# Designing a minibinder for a Streptomyces helix-turn-helix regulator

How does a small protein cover exposed hydrophobic side chains while also accommodating the charges and backbone groups between them? Burying nonpolar surface is generally favorable, but a polar group that loses its water needs a new partner. This is the problem posed by the target, a helix-turn-helix transcriptional regulator from Streptomyces, whose site mixes a tryptophan and several leucines with polar residues and loops.

Target sequence, possibly one domain of the protein: MLDPSADDWLQERRHAIGDRIRTERIHRNLTQERLHLAAGISRWSLQELEAGRSNPTLDTLLRIARALDTPLADLVR

Starting minibinder, 68 residues: DEEEKMNLEELQRAFLAFLTSVAEYAERYGESMSPEELRRFAEGFDRRQENFNRLIAEAAARERAAAQ

The two are predicted to dock like this:
């Protein structure tokens, strides 16, 4: 269990967004390959986002939310 | 700026509010934006997110230093 500091807190936010994207993707029976193609982003970008290793741009988040048919707020909350 | 004066907790709350507000705005208005409007909106979000990341990291460093 992680004790958040500021660096940990930002990392926790990135992980939370990535975990939500992964959960919604799996709920819809989508592979990463299907989602990255549907969203029009690279497979690598999707992998980095789901792992919490990058800060998503808003353009990327909107593309993913549209491909998942999920409100963007549910992905970033 | 006012955010540069905020402590860590205030910045964290402001960032979460920012994320929520942007997501709700994009959901409500995103499909009605032209491609150029959406691009400018996204660029503004990206700059704000980067600024929040910097300010939160700086505030955490200040609080860590003050606690020692």
């Amino acid at each position: 269990m992680l004790d958040p500091s500021a660096d940990d807190w930002l990392q926790e936010r990135r992980h939370a967004i990535g975990d939500r994207i992964r959960t919604e993707r799996i709920h819809r029976n989508l592979t990463q390959e299907r989602l990255h193609l549907a969203a029009g982003i690279s497979r690598w970008s999707l992998q980095e986002l789901e792992a919490g290793r990058s800060n998503p741009t808003l353009d990327t988040l909107l593309r993913i939310a549209r491909a998942l048919d999920t409100p963007l707020a549910d992905l970033v909350r | 700026d006012e955010e540069e004066k905020m402590n860590l907790e205030e910045l964290q709350r402001a960032f979460l509010a920012f994320l929520t507000s942007v997501a709700e705005y994009a959901e409500r208005y995103g499909e009605s934006m032209s491609p150029e409007e959406l691009r400018r909106f996204a660029e503004g979000f990206d700059r704000r997110q980067e600024n929040f990341n910097r300010l939160i990291a700086e505030a955490a460093a200040r609080e860590r230093a003050a606690a020692q």

The structures are computed, and every change in binding described here is a prediction rather than a measurement.

In the starting model, binder helix 1 runs past target Trp9, Leu58 and the patch from Pro71 to Ala73. Binder helix 2 meets target Pro56, Thr57 and Leu58, then Ala6, Trp9 and Leu10. Each step mutates the binder and compares it with the template, meaning the best design so far.

## Contacts along both binder helices

Step 1. What happens when A23L and D46P are made together?

Result: The predicted effect is negative, and the template stays. Binder Ala23 sits against target Leu72 and Ala73, while binder Asp46 touches target Thr57 and hydrogen-bonds to the backbone of target Leu58. The variant cannot be placed reliably. Leucine may crowd a tight spot, and proline cannot make that bond and may distort helix 2, but their effects are not separated.

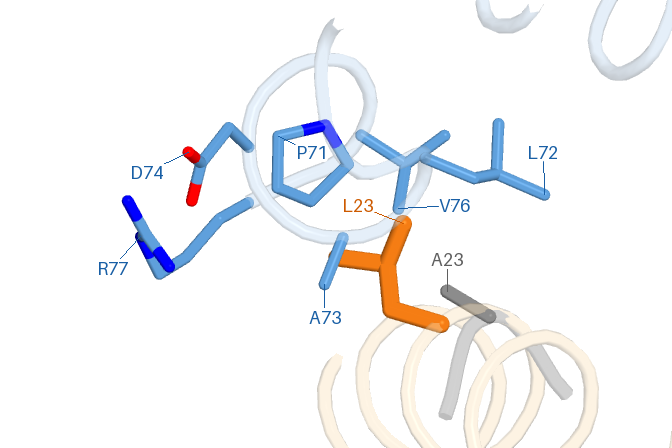
A23L, with the variant laid onto the earlier pose near target Leu72, Ala73 and Val76, shows the old side chain in gray, the new in orange and target residues in blue. Here and below, any dashes link polar atoms that lie close in one sampled model; the text follows the consensus of the predictions, so the two can differ.

Step 2. How does F45L fare in helix 2?

Result: F45L has a negative predicted effect and is dropped. Binder Phe45 rests on target Leu58, whereas the variant has no dependable bound model. Leucine is also hydrophobic, so the ring's size or shape probably matters.

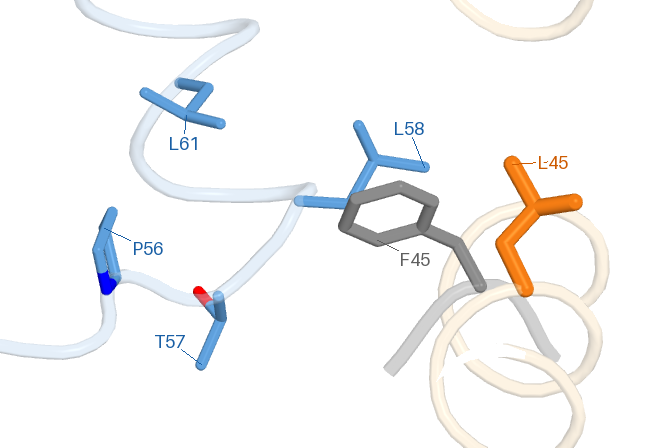
F45L is shown with target Pro56, Thr57, Leu58 and Leu61.

Step 3. What does R64V do near the binder's C-terminus?

Result: The predicted effect is neutral, so binder Arg64 stays. It only grazes target Ser5 and Ala6, and valine makes no lasting contact. There seems to be little at stake here.

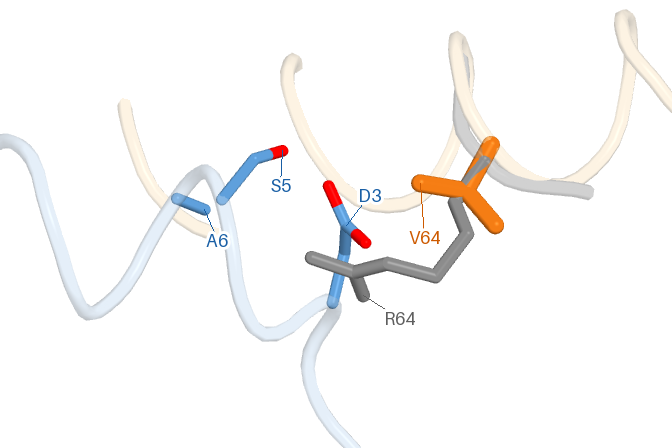
R64V is shown near target Asp3, Ser5 and Ala6.

Step 4. Does V22I change predicted binding?

Result: The predicted effect is negligible, and binder Val22 remains. Both side chains lie against target Leu58, and the extra carbon of isoleucine finds no new partner.

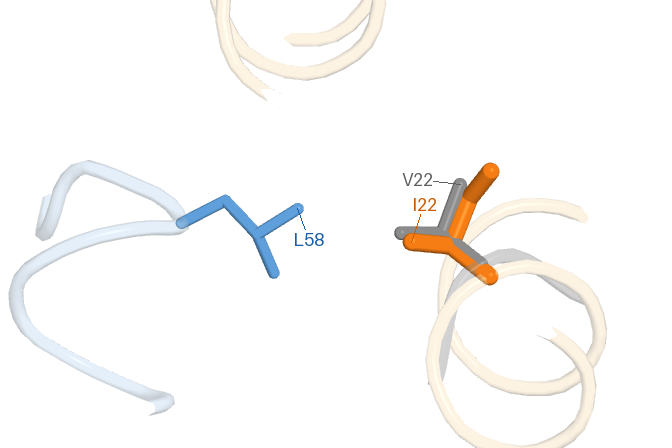
V22I appears beside target Leu58.

Step 5. What follows from pairing L38F with I56T?

Result: Together they have a negative predicted effect, and neither is kept. Binder Leu38 just brushes target Leu62, while binder Ile56 nestles against target Trp9 and Leu10. The variant's placement is uncertain. Threonine may put a hydroxyl into a nonpolar contact, or phenylalanine may be too bulky.

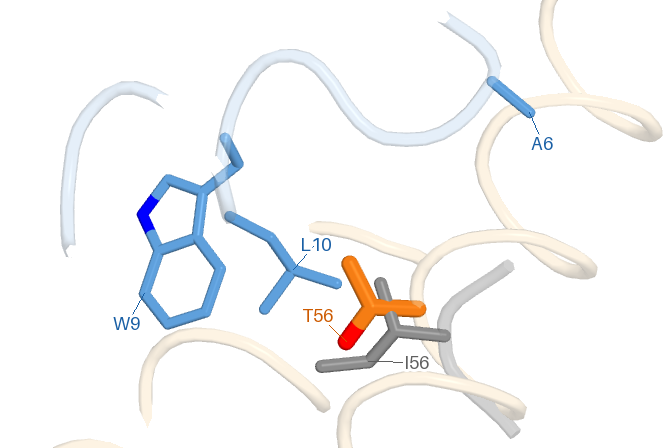
I56T is drawn with target Ala6, Trp9 and Leu10.

## The surface around target Leu58

Step 6. What is the effect of A42K?

Result: The predicted effect is strongly positive, and A42K enters the template. Binder Ala42 contacts only target Leu58. Lysine keeps that contact and reaches target Asp59, forming a salt bridge. Its hydrocarbon stem and charged tip probably suit a spot where a leucine adjoins an acid.

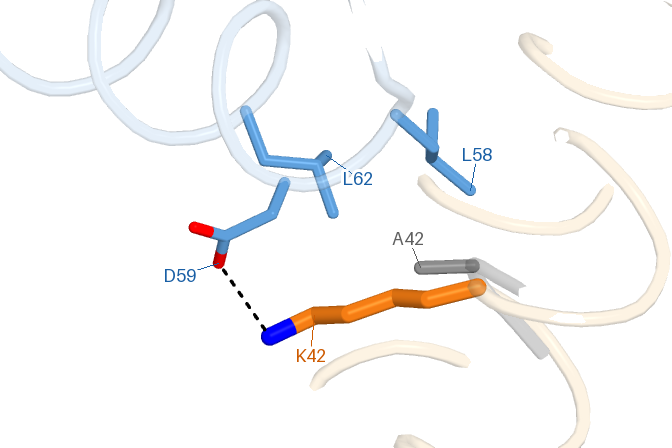
A42K is shown with target Leu58, Asp59 and Leu62.

Step 7. How does the template respond to D46S with Q49V?

Result: This pair is discarded, with a strongly negative predicted effect. Binder Asp46 and Gln49 hydrogen-bond to the target backbone at Leu58 and Pro56, respectively. No trustworthy arrangement emerges for the variant. Serine may be too short to replace aspartate, and the valine side chain cannot hydrogen-bond, but neither mutation is tested alone.

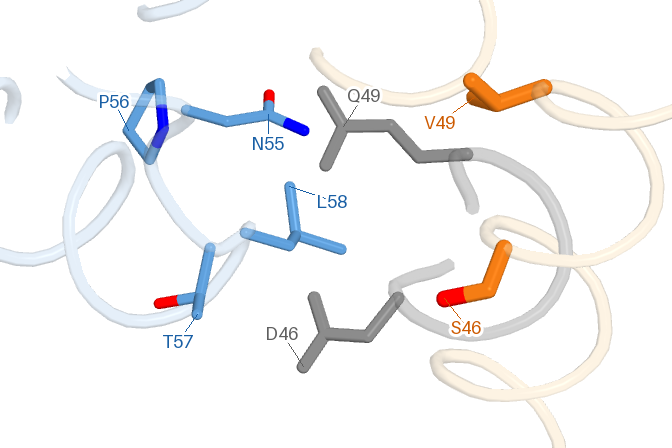
D46S and Q49V appear alongside target Asn55, Pro56, Thr57 and Leu58.

Step 8. What does F45L do now that binder Lys42 is present?

Result: Here the predicted effect is strongly negative, so binder Phe45 stays. Replacing the ring that covers target Leu58 again leaves the binder without a reliable placement. The nearby lysine apparently cannot compensate.

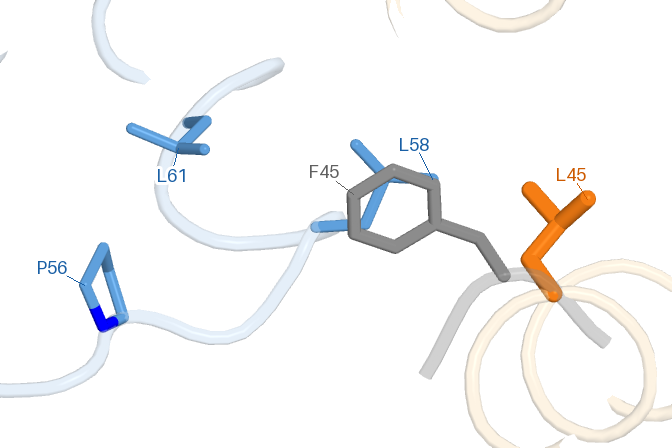
F45L is drawn with target Pro56, Leu58 and Leu61.

Step 9. What about F41L, the same exchange one helical turn away?

Result: F41L has a positive predicted effect and joins the template. Binder residue 41 lies against target Leu58 both before and after, so the contacts do not explain the gain. A smaller aliphatic side chain may simply fit more comfortably.

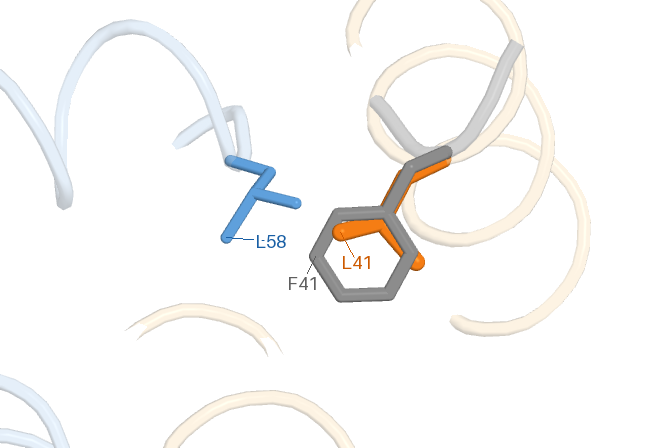
F41L appears next to target Leu58.

## The target's N-terminal helix and neighboring surfaces

Step 10. How does I56F affect the design?

Result: Its predicted effect is negative, and binder Ile56 is retained. Phenylalanine keeps isoleucine's contacts with target Trp9 and Leu10 and adds target Ala6. Binder Leu8 also gains contact with target Ala6, and binder Phe15 with target Leu10. These additions do not explain the loss, though the ring may fit less well than a compact, branched side chain.

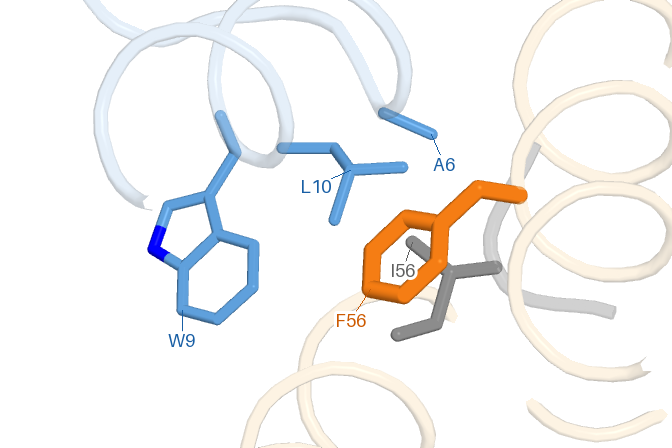
I56F is shown with target Ala6, Trp9 and Leu10.

Step 11. What comes of adding a hydroxyl through F15Y?

Result: The predicted effect is neutral, leaving binder Phe15 in place. Either ring leans on target Trp9. A hydrogen bond appears between binder Asn53 and target Asn55, without evident net benefit.

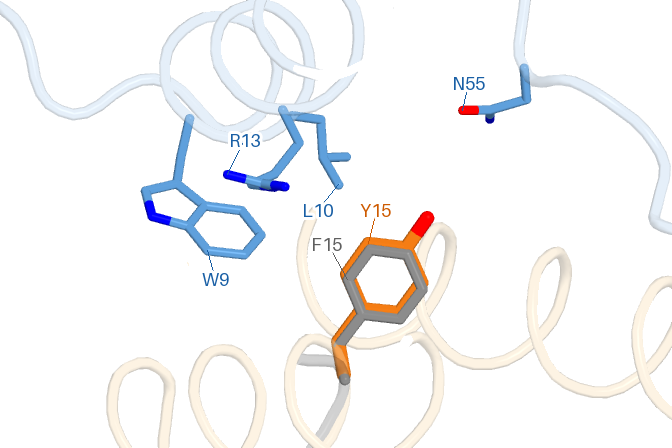
F15Y is drawn with target Trp9, Leu10, Arg13 and Asn55.

Step 12. What happens with K42F and A57P together?

Result: The pair is set aside because its predicted effect is negative. Binder Phe42 touches target Leu58, Asp59 and Leu62 but loses lysine's salt bridge. Binder Pro57 presses against target Asp7 and Leu10, where alanine only skims target Ala6 and Leu10.

Elsewhere, binder Phe15 gains target Leu10, binder Ala26 gains target Leu62, and binder Phe45 trades target Leu61 for Thr57. The lost charge pair, a proline within helix 2, or both could outweigh the added packing.

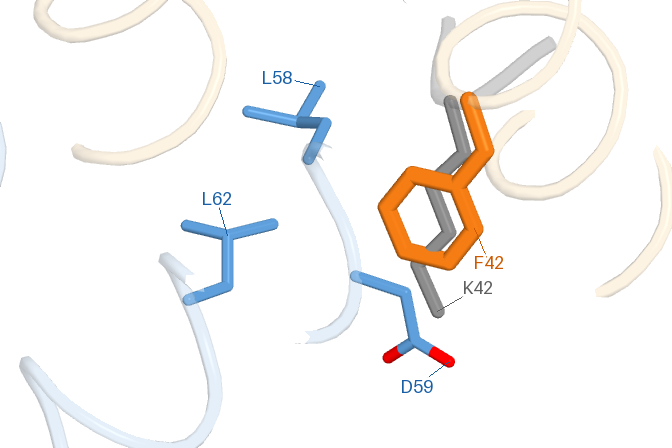
K42F appears with target Leu58, Asp59 and Leu62.

Step 13. Do E2F and N53Q shift the prediction?

Result: Their combined predicted effect is negligible, and neither is adopted. Binder residue 2, in a loop, has no stable target contact in either form. Binder Gln53 keeps asparagine's contact with target Leu10 and adds a hydrogen bond to target Asn55, while binder Val22 loses target Leu58. These changes may cancel, or each may be worth little.

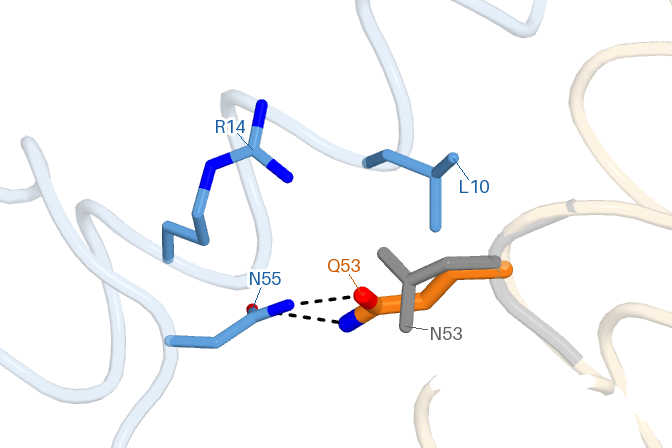
N53Q is shown with target Leu10, Arg14 and Asn55.

## The patch from target Pro71 to Ala73

Step 14. What do E3L and E27D do together?

Result: The predicted effect is positive, and both pass into the template. Binder residue 3 makes no persistent target contact before or after. Binder Glu27 by now only brushes target Pro71 and Leu72, whereas aspartate settles against both and hydrogen-bonds to the backbone of target Leu72 and Ala73.

Backbone NH groups at the start of a helix often lack partners, and the shorter acid may be well placed to cap them. The contacts point to E27D, although this step does not isolate it.

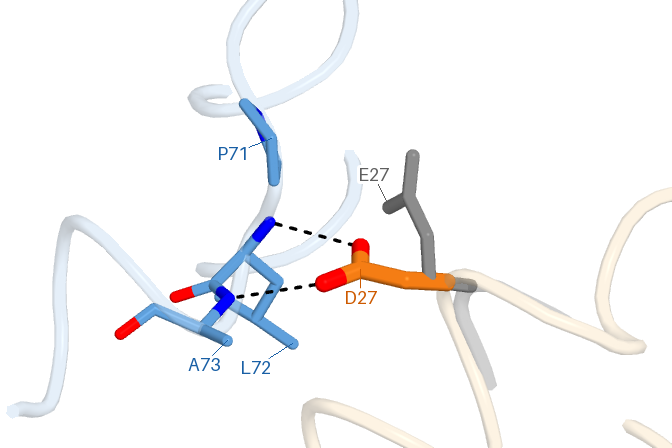
E27D is drawn with target Pro71, Leu72 and Ala73.

Step 15. How does D27A compare with this template?

Result: D27A gives a negative predicted effect, so binder Asp27 stays. Alanine loses the packing against target Pro71 and Leu72 along with the backbone hydrogen bonds. This single mutation supports a contribution from the aspartate itself.

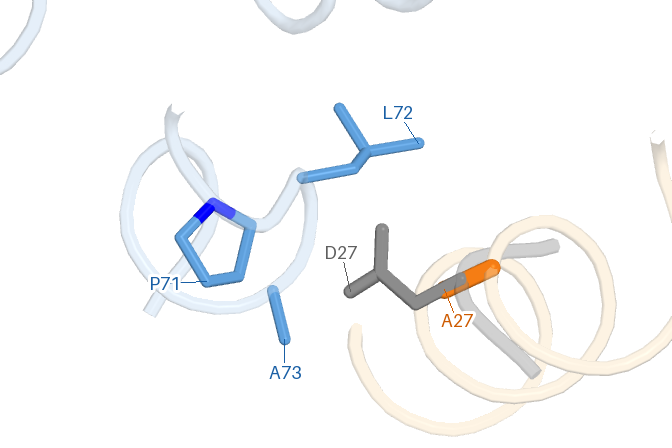
D27A appears beside target Pro71, Leu72 and Ala73.

Step 16. What does the charge reversal E24K do?

Result: With a neutral predicted effect, it is not carried forward. Both glutamate and lysine at binder position 24 make only glancing contact with target Ala73, which probably explains why the charge matters little.

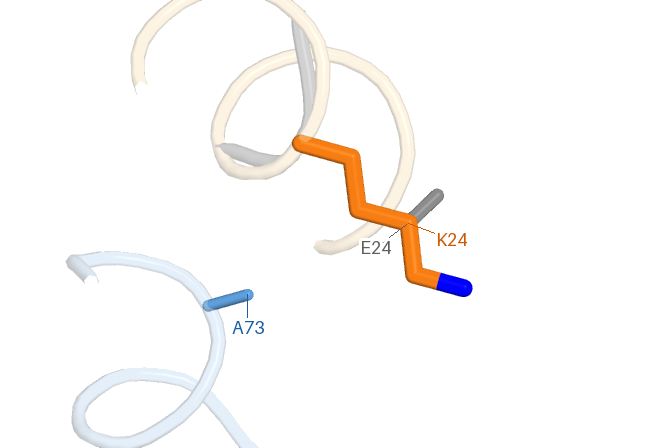
E24K is shown near target Ala73.

## Target Leu58 and the preceding loop

Step 17. Does moving the side-chain branch with L41I matter?

Result: The predicted effect is about neutral, and binder Leu41 remains. Isoleucine makes much lighter contact with target Leu58 at no apparent cost. Taken with step 9, this suggests that removing the ring's bulk matters more than close packing here.

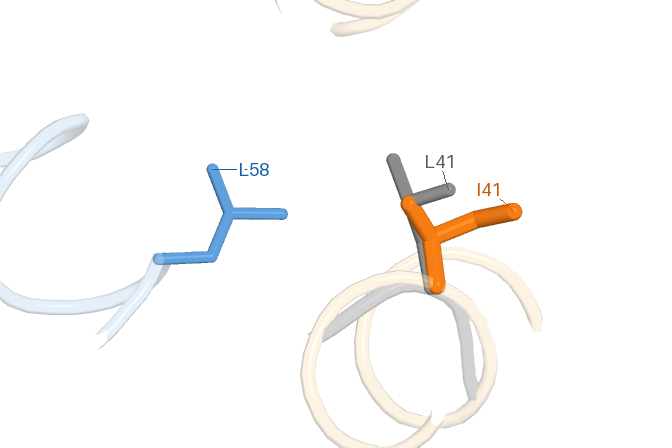
L41I is drawn beside target Leu58.

Step 18. What is the effect of Q49T?

Result: The predicted effect is again neutral, and the template keeps binder Gln49. Threonine gives up the hydrogen bond to the backbone of target Pro56 and finds no steady replacement, while binder Ala60 loses target Ala6. That bond therefore seems dispensable. This casts suspicion on D46S in step 7, although valine and threonine need not behave alike.

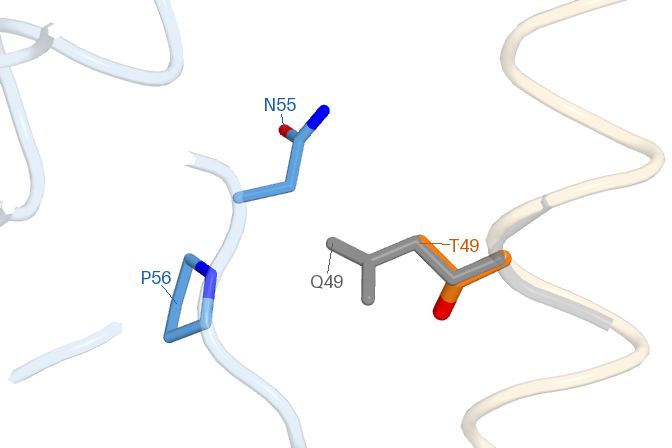
Q49T is shown with target Asn55 and Pro56.

## The whole interface

The best design carries E3L, E27D, F41L and A42K. Relative to the start, their predicted effect on binding is strongly positive, and the interface is modelled with confidence.

Final sequence: DELEKMNLEELQRAFLAFLTSVAEYADRYGESMSPEELRRLKEGFDRRQENFNRLIAEAAARERAAAQ

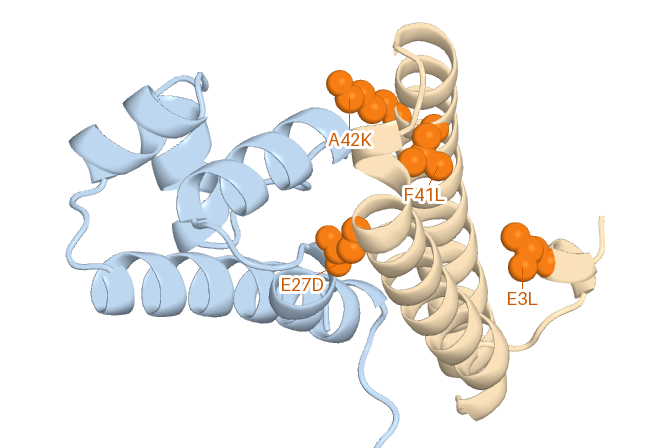
The final complex shows the target in pale blue and the binder in pale orange, with side chains that differ from the start as orange spheres.

Around target Leu58, the predictions favor a specific set of binder side chains: phenylalanine at 45, leucine or isoleucine at 41, and valine or isoleucine at 22. Against target Trp9 and Leu10, they favor isoleucine over phenylalanine at binder position 56. Binder Gln12, Leu16 and either phenylalanine or tyrosine at 15 complete the modelled cover of target Trp9.

Among polar contacts, the predictions favor binder Lys42 paired with target Asp59, and binder Asp27 at the backbone of target Leu72 and Ala73. Keeping binder Asp46 and the small Ala23 also looks prudent, though that evidence comes from paired mutations. Binder positions 24, 49 and 64 tolerate the single mutations tried.

The predictions argue against shrinking binder Phe45, enlarging Ile56 or trimming Asp27 to alanine and, less directly, against prolines in helix 2. They favor side chains matched to the local shape and charge, and additional contacts alone are no assurance of better predicted binding.